A histidine lies in the middle of the binding site on the EIIA type-1 domain of the glucose-specific PTS EIIBCA component from Corynebacterium glutamicum. Around it are hydrophobic strands and loops bearing polar and charged side chains.

Target sequence: DPIFAAGKLGPGIAIEPTGNTVVAPADATVILVQKSGHAVALRLESGVELLIHIGLDTVQLGGEGFKVHVERKQQVKAGDPLITFDPEFIRSKNLPLITPVVVSN

Starting minibinder, 79 residues: SEIKFVIRIGKQALKIADEQNSPFAYYLLFAVFDFMSWFIEEEIIEGDEEYDEDDKKELFRIFRRVRRKYRRHRRKFGQ

Here is the predicted structure of the unmutated complex.
Amino acid sequence: DPIFAAGKLGPGIAIEPTGNTVVAPADATVILVQKSGHAVALRLESGVELLIHIGLDTVQLGGEGFKVHVERKQQVKAGDPLITFDPEFIRSKNLPLITPVVVSN
Amino acid sequence: SEIKFVIRIGKQALKIADEQNSPFAYYLLFAVFDFMSWFIEEEIIEGDEEYDEDDKKELFRIFRRVRRKYRRHRRKFGQ
């Protein structure tokens, strides 16, 4: 998504997902990833750092409905899958999928 | 380092919350509060990594402010 290009993100955005997989928006290093799979932090090649948090209250699922494809310090390329999630399962639990993306810098 | 990233994301959430009282600010505070809580439990309390003491002090200072603003926004926008 070109909105992650350097210098144009502001403090962040909130996205309603249309698919089931969070991919790297650019070549990046994984800073941190929660083992429950609902949040990942990246340092993009541009120097932009961001946190992607899938849904609200999704921590309560304890990892159910999420599959993590990456680990801390891993190098990834634009388009690489980071986390796959099951939107129908999550919605069946009455949890919102609105996904905050917060820029640290 | 990872702790400095977590401090920065906390500061950004506080800036957003100071600038607006909105569902958008609440969503970002939620994400940041959840992430900081996880980092503190897993990396500071339970973890083996030794982080700089000044960084840890700053982390907790920022976390308490994020928690406070998150709780305020939750009362208005959470449901």

That histidine, target H53, was hydrogen bonded to binder D34, as was target H38. Binder helix 2 carried D34 and a row of hydrophobic side chains across the site, helix 1 lay alongside it, and helix 3 made no steady contact. All structures and outcomes here were computed rather than measured, so every effect on binding should be read as a prediction.

## Step 1: F5K, D34L, W38S and Y51Q

Together, the binder mutations F5K, D34L, W38S and Y51Q were predicted to weaken binding greatly. In helix 1, F5 had rested against target I31, A41, E49, L50 and S104; lysine gave this up and brought a positive charge near target R72. In helix 2, L34 still touched target H53 but could not hydrogen bond to the histidines. The binder shifted, and its S38 took up bonds to them while losing tryptophan's packing on target L32 and V33. Lost hydrophobic contact probably contributed, and the starting design remained the current lead.

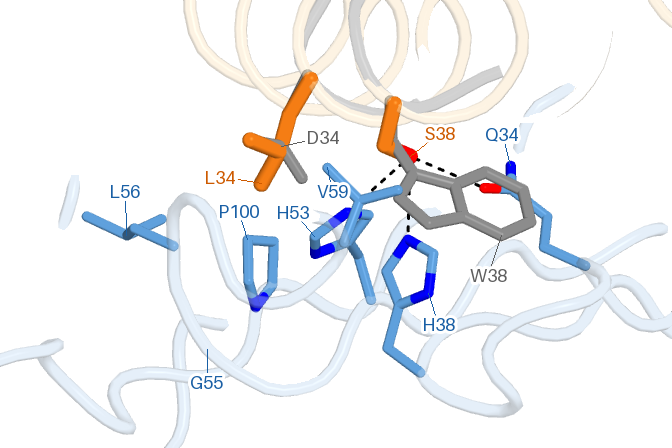
D34L and W38S near target Q34, H38, H53 and V59, with the old binder laid onto the new pose, old side chains in gray, new ones in orange and target residues in blue. In every panel, a dashed line is a polar contact in that particular model; a bond that most other predictions lack is treated as absent in the text.

## Step 2: E2W and R8Q

A large predicted loss followed E2W and R8Q in helix 1. Binder E2 had formed a salt bridge with target R72, and binder R8 another with target E49. Both disappeared, although W2 spread over target I31, L32, R72 and K73. The added packing apparently could not repay the lost charge pairing.

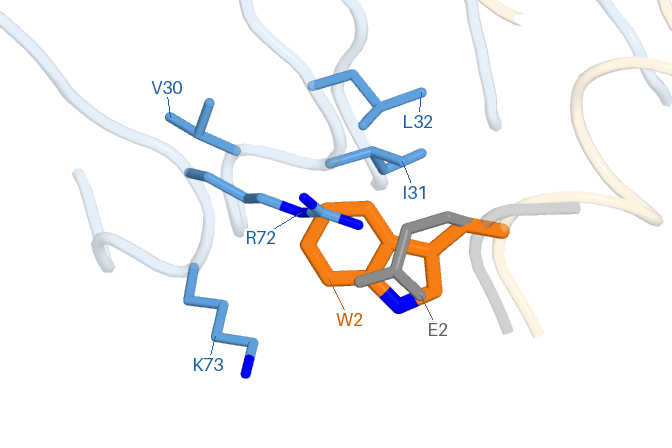
E2W beside target I31, L32, R72 and K73.

## Step 3: Q12M, D48E and F77Y

With Q12M, D48E and F77Y, the design was a slightly poorer predicted binder and was set aside. In helix 1, methionine preserved glutamine's contact with target P11 but not its hydrogen bond to the backbone of target V103. Binder positions 48, in a loop, and 77, in helix 3, had no steady target contact. The small loss could not be assigned to any one mutation.

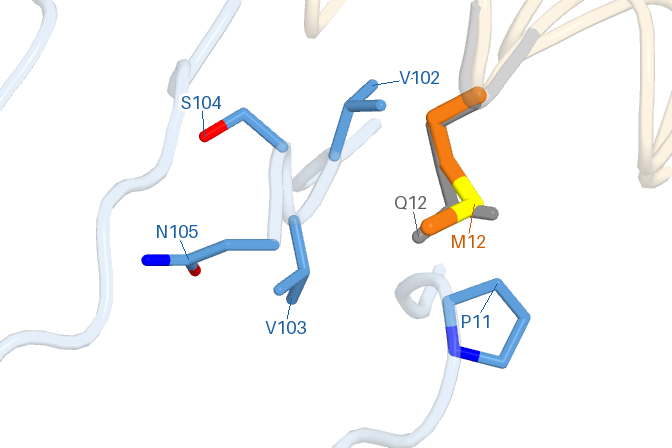
Q12M with target P11, V103 and S104.

## Step 4: Q12M, L28M, F60Y and F63K

Combining Q12M with L28M, F60Y and F63K gave a slight predicted gain, and this design became the current lead. Binder M12 again lay against target P11. In helix 2, M28 covered target P100 and V102 as leucine had, while binder F5 also reached target L51. The helix 3 mutations, at 60 and 63, lay outside the interface. Flexible M28 may have fitted the hydrophobic surface better, but it was not tested alone.

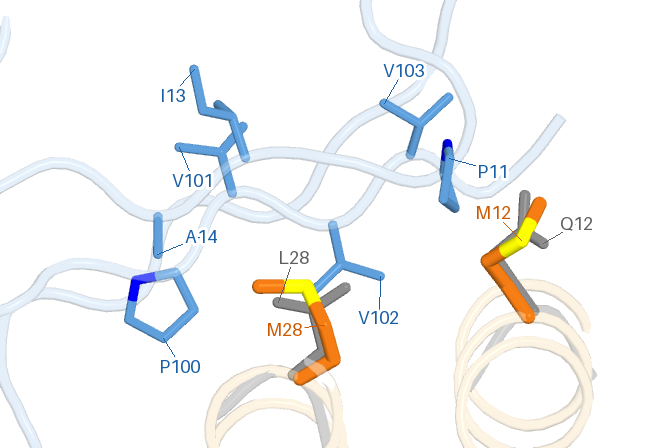
L28M and Q12M near target P11, P100 and V102.

## Step 5: M12W, F24Q and A31L

Predicted binding was much weaker after M12W, F24Q and A31L. Binder W12 left target P11 for A6, G12 and V101 and bonded to the V102 backbone. In helix 2, Q24 lost phenylalanine's contact with target G12 and I13, while L31 touched target H53 but no longer P100. The binder moved, and its F5 lost part of its packing, suggesting that the added bulk at 12 or 31 was hard to accommodate.

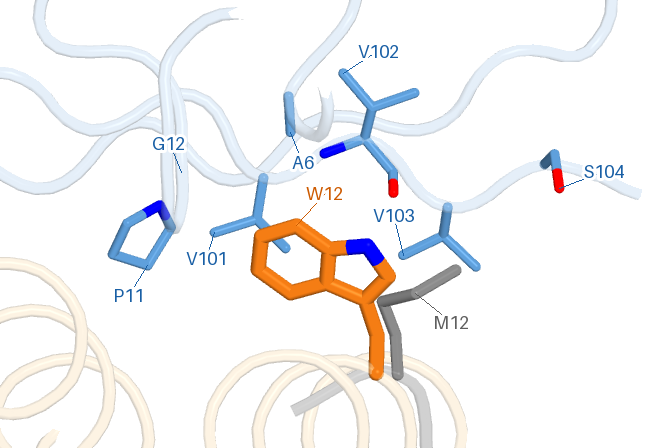
M12W among target A6, P11, G12, V101 and V102.

## Step 6: E2D, Y26Q, F35V and W38Q

The set E2D, Y26Q, F35V and W38Q was predicted to be harmful. Binder D2 retained the salt bridge to target R72, and binder Y26 had only grazed target L56. More changed farther along helix 2. F35 had contacted target L32, Q34, A39 and L51, whereas valine reached only L51, and binder Q38 lacked tryptophan's contact with target L32 and V33. Removing these broad aromatic surfaces was the likeliest cause.

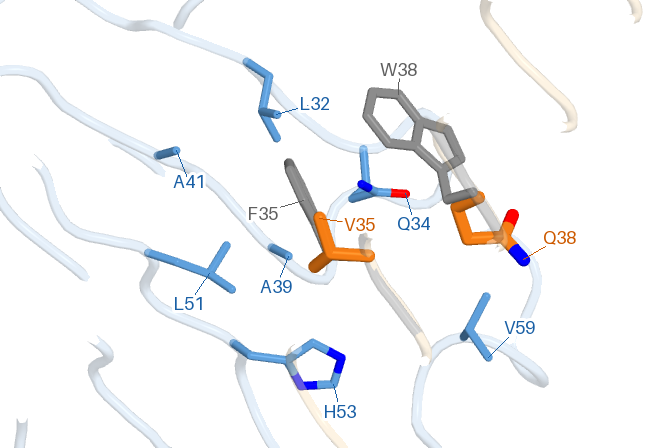
F35V and W38Q near target L32, Q34, L51 and V59.

## Step 7: M12W, M28V and F30H

M12W, M28V and F30H produced a far poorer predicted binder. Binder W12 settled on target I13 and V102 through S104, and neither it nor binder I16 held target P11. The shorter V28 no longer reached target P100. Binder H30 hydrogen bonded to target D57 but lost the packing on target H53. Any of these losses could have outweighed the new contacts.

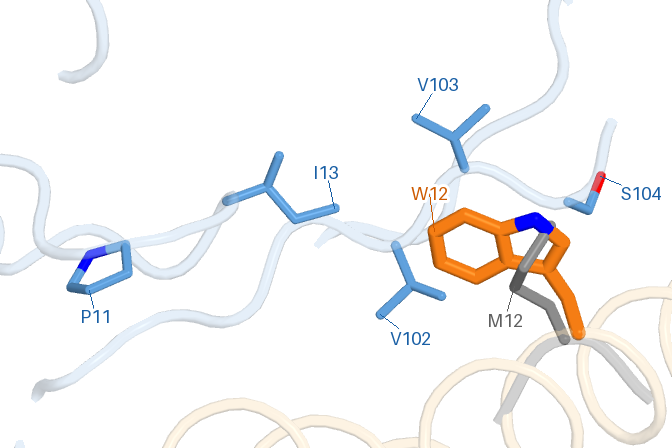
M12W beside target P11, I13 and V102 through S104.

## Step 8: K15R and D54N

K15R in helix 1 and D54N in helix 3 left predicted binding essentially unchanged. Neither position engaged the target steadily before or after mutation, which was consistent with the outcome. The step 4 design stayed the current lead.

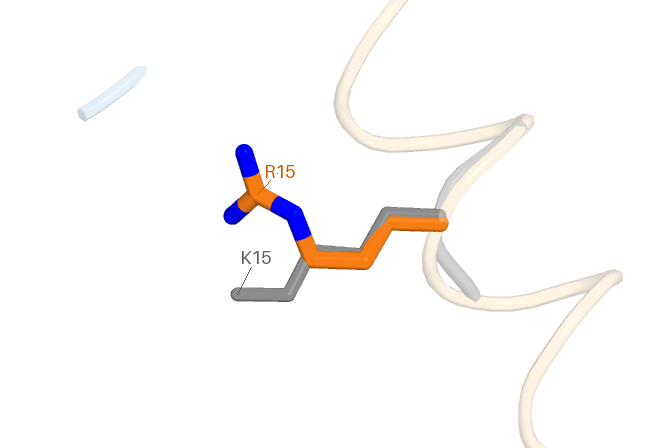
K15R, with no target residue near enough to be drawn.

## Step 9: F30Y, E43Y, E49G and H73F

Binder mutations F30Y, E43Y, E49G and H73F were predicted to be harmless but offered no gain and were not kept. Y30 preserved packing on target H53 and L56 and added hydrogen bonding to D57. Y43, in helix 2, exchanged a salt bridge with target R72 for packing on L32 and R72. Binder positions 49 and 73 stayed off the interface. Gains and losses may simply have balanced.

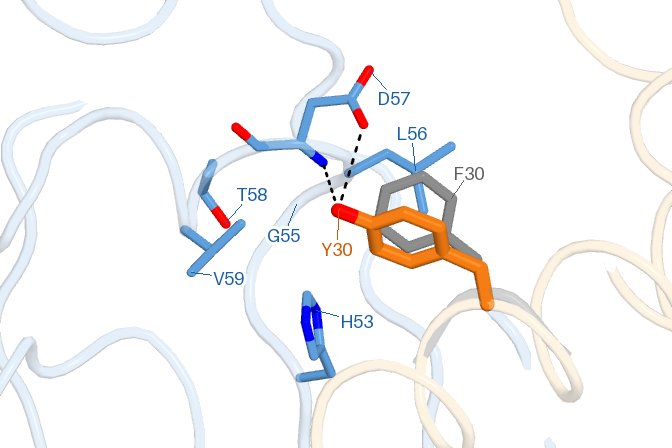
F30Y with target H53, L56 and D57.

## Step 10: E2W, A31T, D34Q and E43D

E2W, A31T, D34Q and E43D were predicted to weaken binding sharply. The binder could not be placed reliably, so its new contacts were unknown. In the current lead, E2 and E43 paired with target R72, D34 bonded to the target histidines, and A31 sat against target H53 and P100. Disturbing any of these could have contributed.

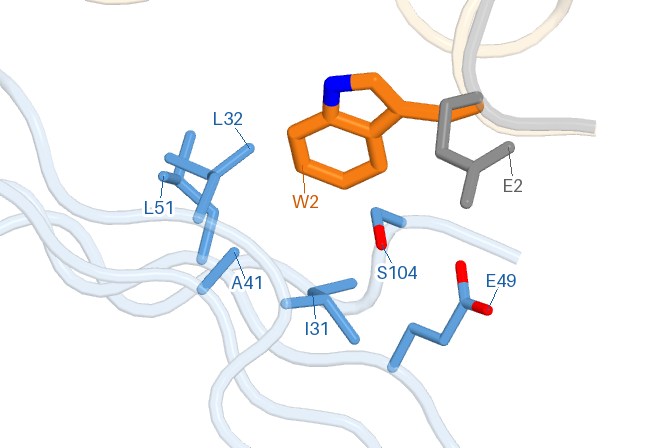
E2W with target I31, L32, E49 and L51, the old binder laid onto the new pose.

## Step 11: I9V and A31T

I9V and A31T brought a large predicted loss, again without a trustworthy placement. In helix 1, I9 had contacted target L51, V102 and S104, and valine offered less reach. Threonine put a branched, polar side chain where alanine's methyl group had met target H53 and P100. Crowding at binder position 31 would also fit steps 5 and 10, although I9V could not be excluded.

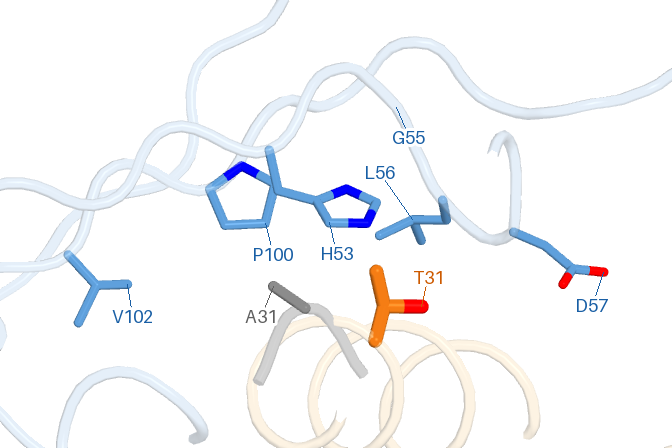
A31T near target H53, P100 and V102.

## Step 12: F30R, A31Y, W38N and E43Q

Predicted binding was far weaker with F30R, A31Y, W38N and E43Q, all in helix 2. The modelled complex was too uncertain for contacts to be read. Tyrosine may have crowded the space held by binder A31, but the design also lacked the aromatic rings at 30 and 38 and the charge that had paired E43 with target R72.

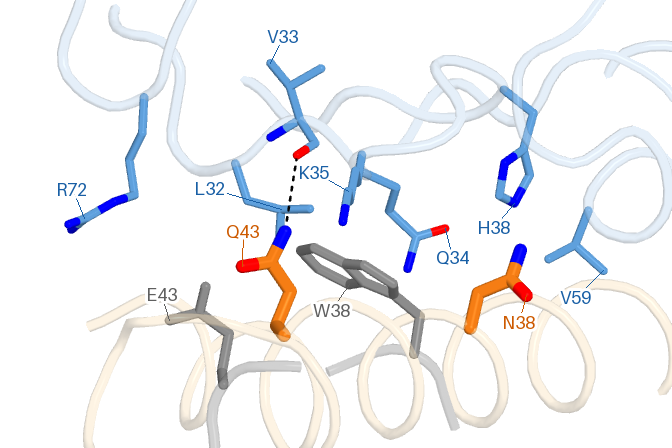
W38N and E43Q with target L32, V33, Q34 and R72.

## Step 13: A17G, F30D and R65K

A17G, F30D and R65K were predicted to be slightly helpful, and all three passed into the current lead. Binder D30 still touched target L56, but it lost the ring's packing on target H53 and placed a negative charge near target D57. Positions 17, in helix 1, and 65, in helix 3, made no lasting target contact. The contacts did not explain the gain.

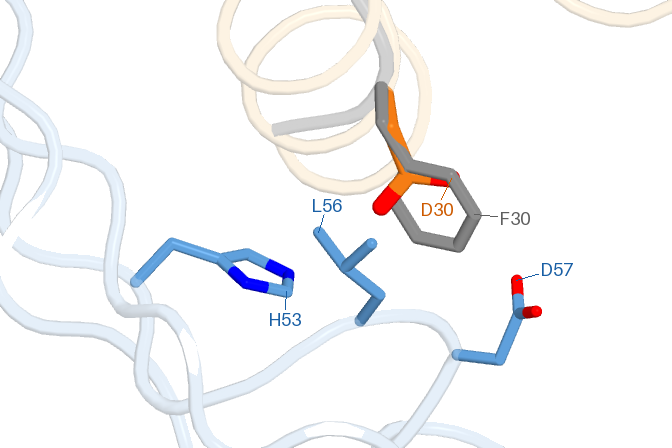
F30D beside target H53, L56 and D57.

## Step 14: D30N and L59A

D30N with L59A was predicted to strengthen binding, making this design the current lead. Binder N30 stayed against target L56 and hydrogen bonded to target D57. Asparagine is about the size of aspartate but is neutral and can donate a hydrogen bond, so it plausibly turned repulsion into attraction. Binder D34 also gained a bond to target Q34, and binder W38 reached target K35. L59A, in helix 3, lay off the interface, though an indirect effect remained possible.

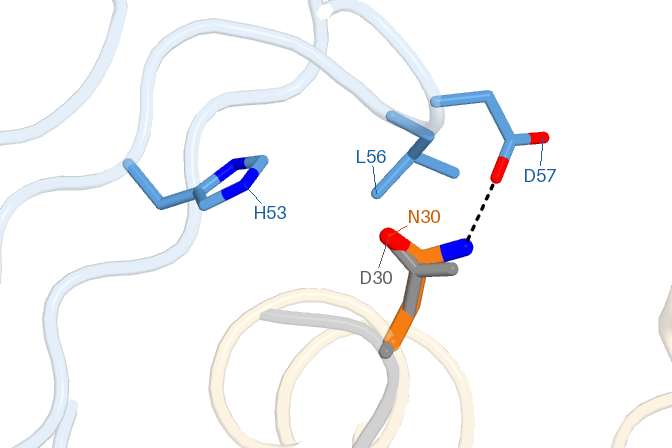
D30N beside target H53, L56 and D57.

## Step 15: M12W and W38D

The design bearing M12W and W38D was a poorer predicted binder. This time W12 kept target P11, adding contact with G10, G12 and V102 and a bond to the G10 backbone, but binder F5 and I9 each lost some packing. Binder D38 touched only target Q34, where tryptophan had spanned V33 through K35. Either mutation could have been responsible, and neither was kept.

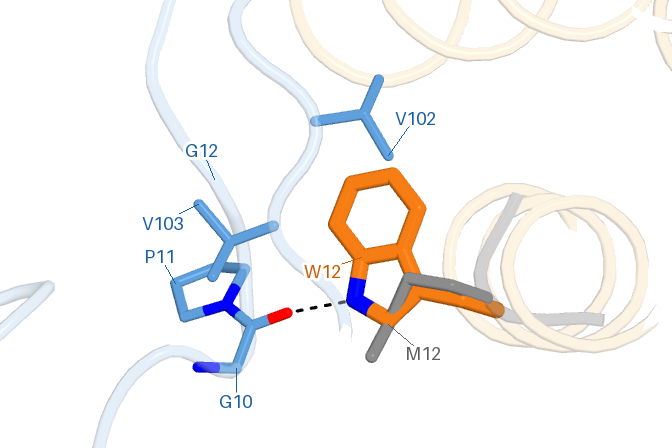
M12W among target G10, P11, G12 and V102.

## What the target wants from a binder

The best design overall came from step 14 and was a far better predicted binder than the starting one. It carried Q12M, A17G, L28M, F30N, L59A, F60Y, F63K and R65K.

Final sequence: SEIKFVIRIGKMALKIGDEQNSPFAYYMLNAVFDFMSWFIEEEIIEGDEEYDEDDKKEAYRIKRKVRRKYRRHRRKFGQ

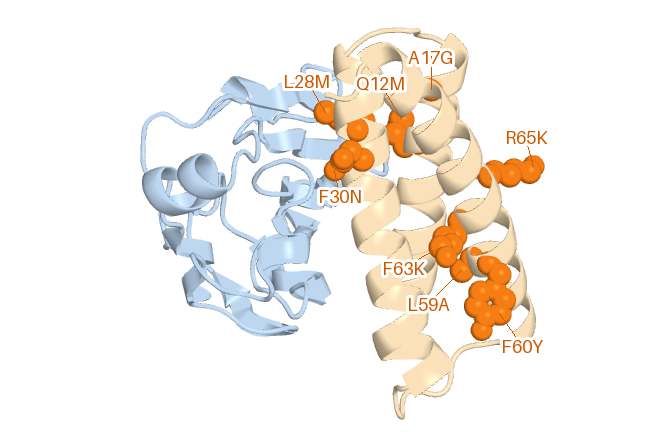
The whole final complex, with the target in pale blue, the binder in pale orange and side chains that differ from the start as orange spheres.

The predictions favored broad hydrophobic cover of the target's strands: binder F5 and I9 from helix 1, and F24, M28, F35 and W38 from helix 2, with M12 and I16 on target P11. At the centre they favored a small alanine at 31 against target H53, an aspartate at 34 bonding to the histidines, and a neutral hydrogen bond donor, asparagine, at 30 beside target D57. Around the rim, binder E2 and E43 paired with target R72, binder R8 with target E49, and binder E42 with target K35, although tyrosine was tolerated at 43.

The predictions disfavored designs that enlarged binder A31, put tryptophan at 12, traded the rings at 5, 24, 35 or 38 for smaller or polar groups, or removed the charges at 2, 8 or 34. Because every step combined mutations, these preferences are inferences, best supported where the pattern recurred across different replacements: a small side chain at 31 and a large aromatic one at 38.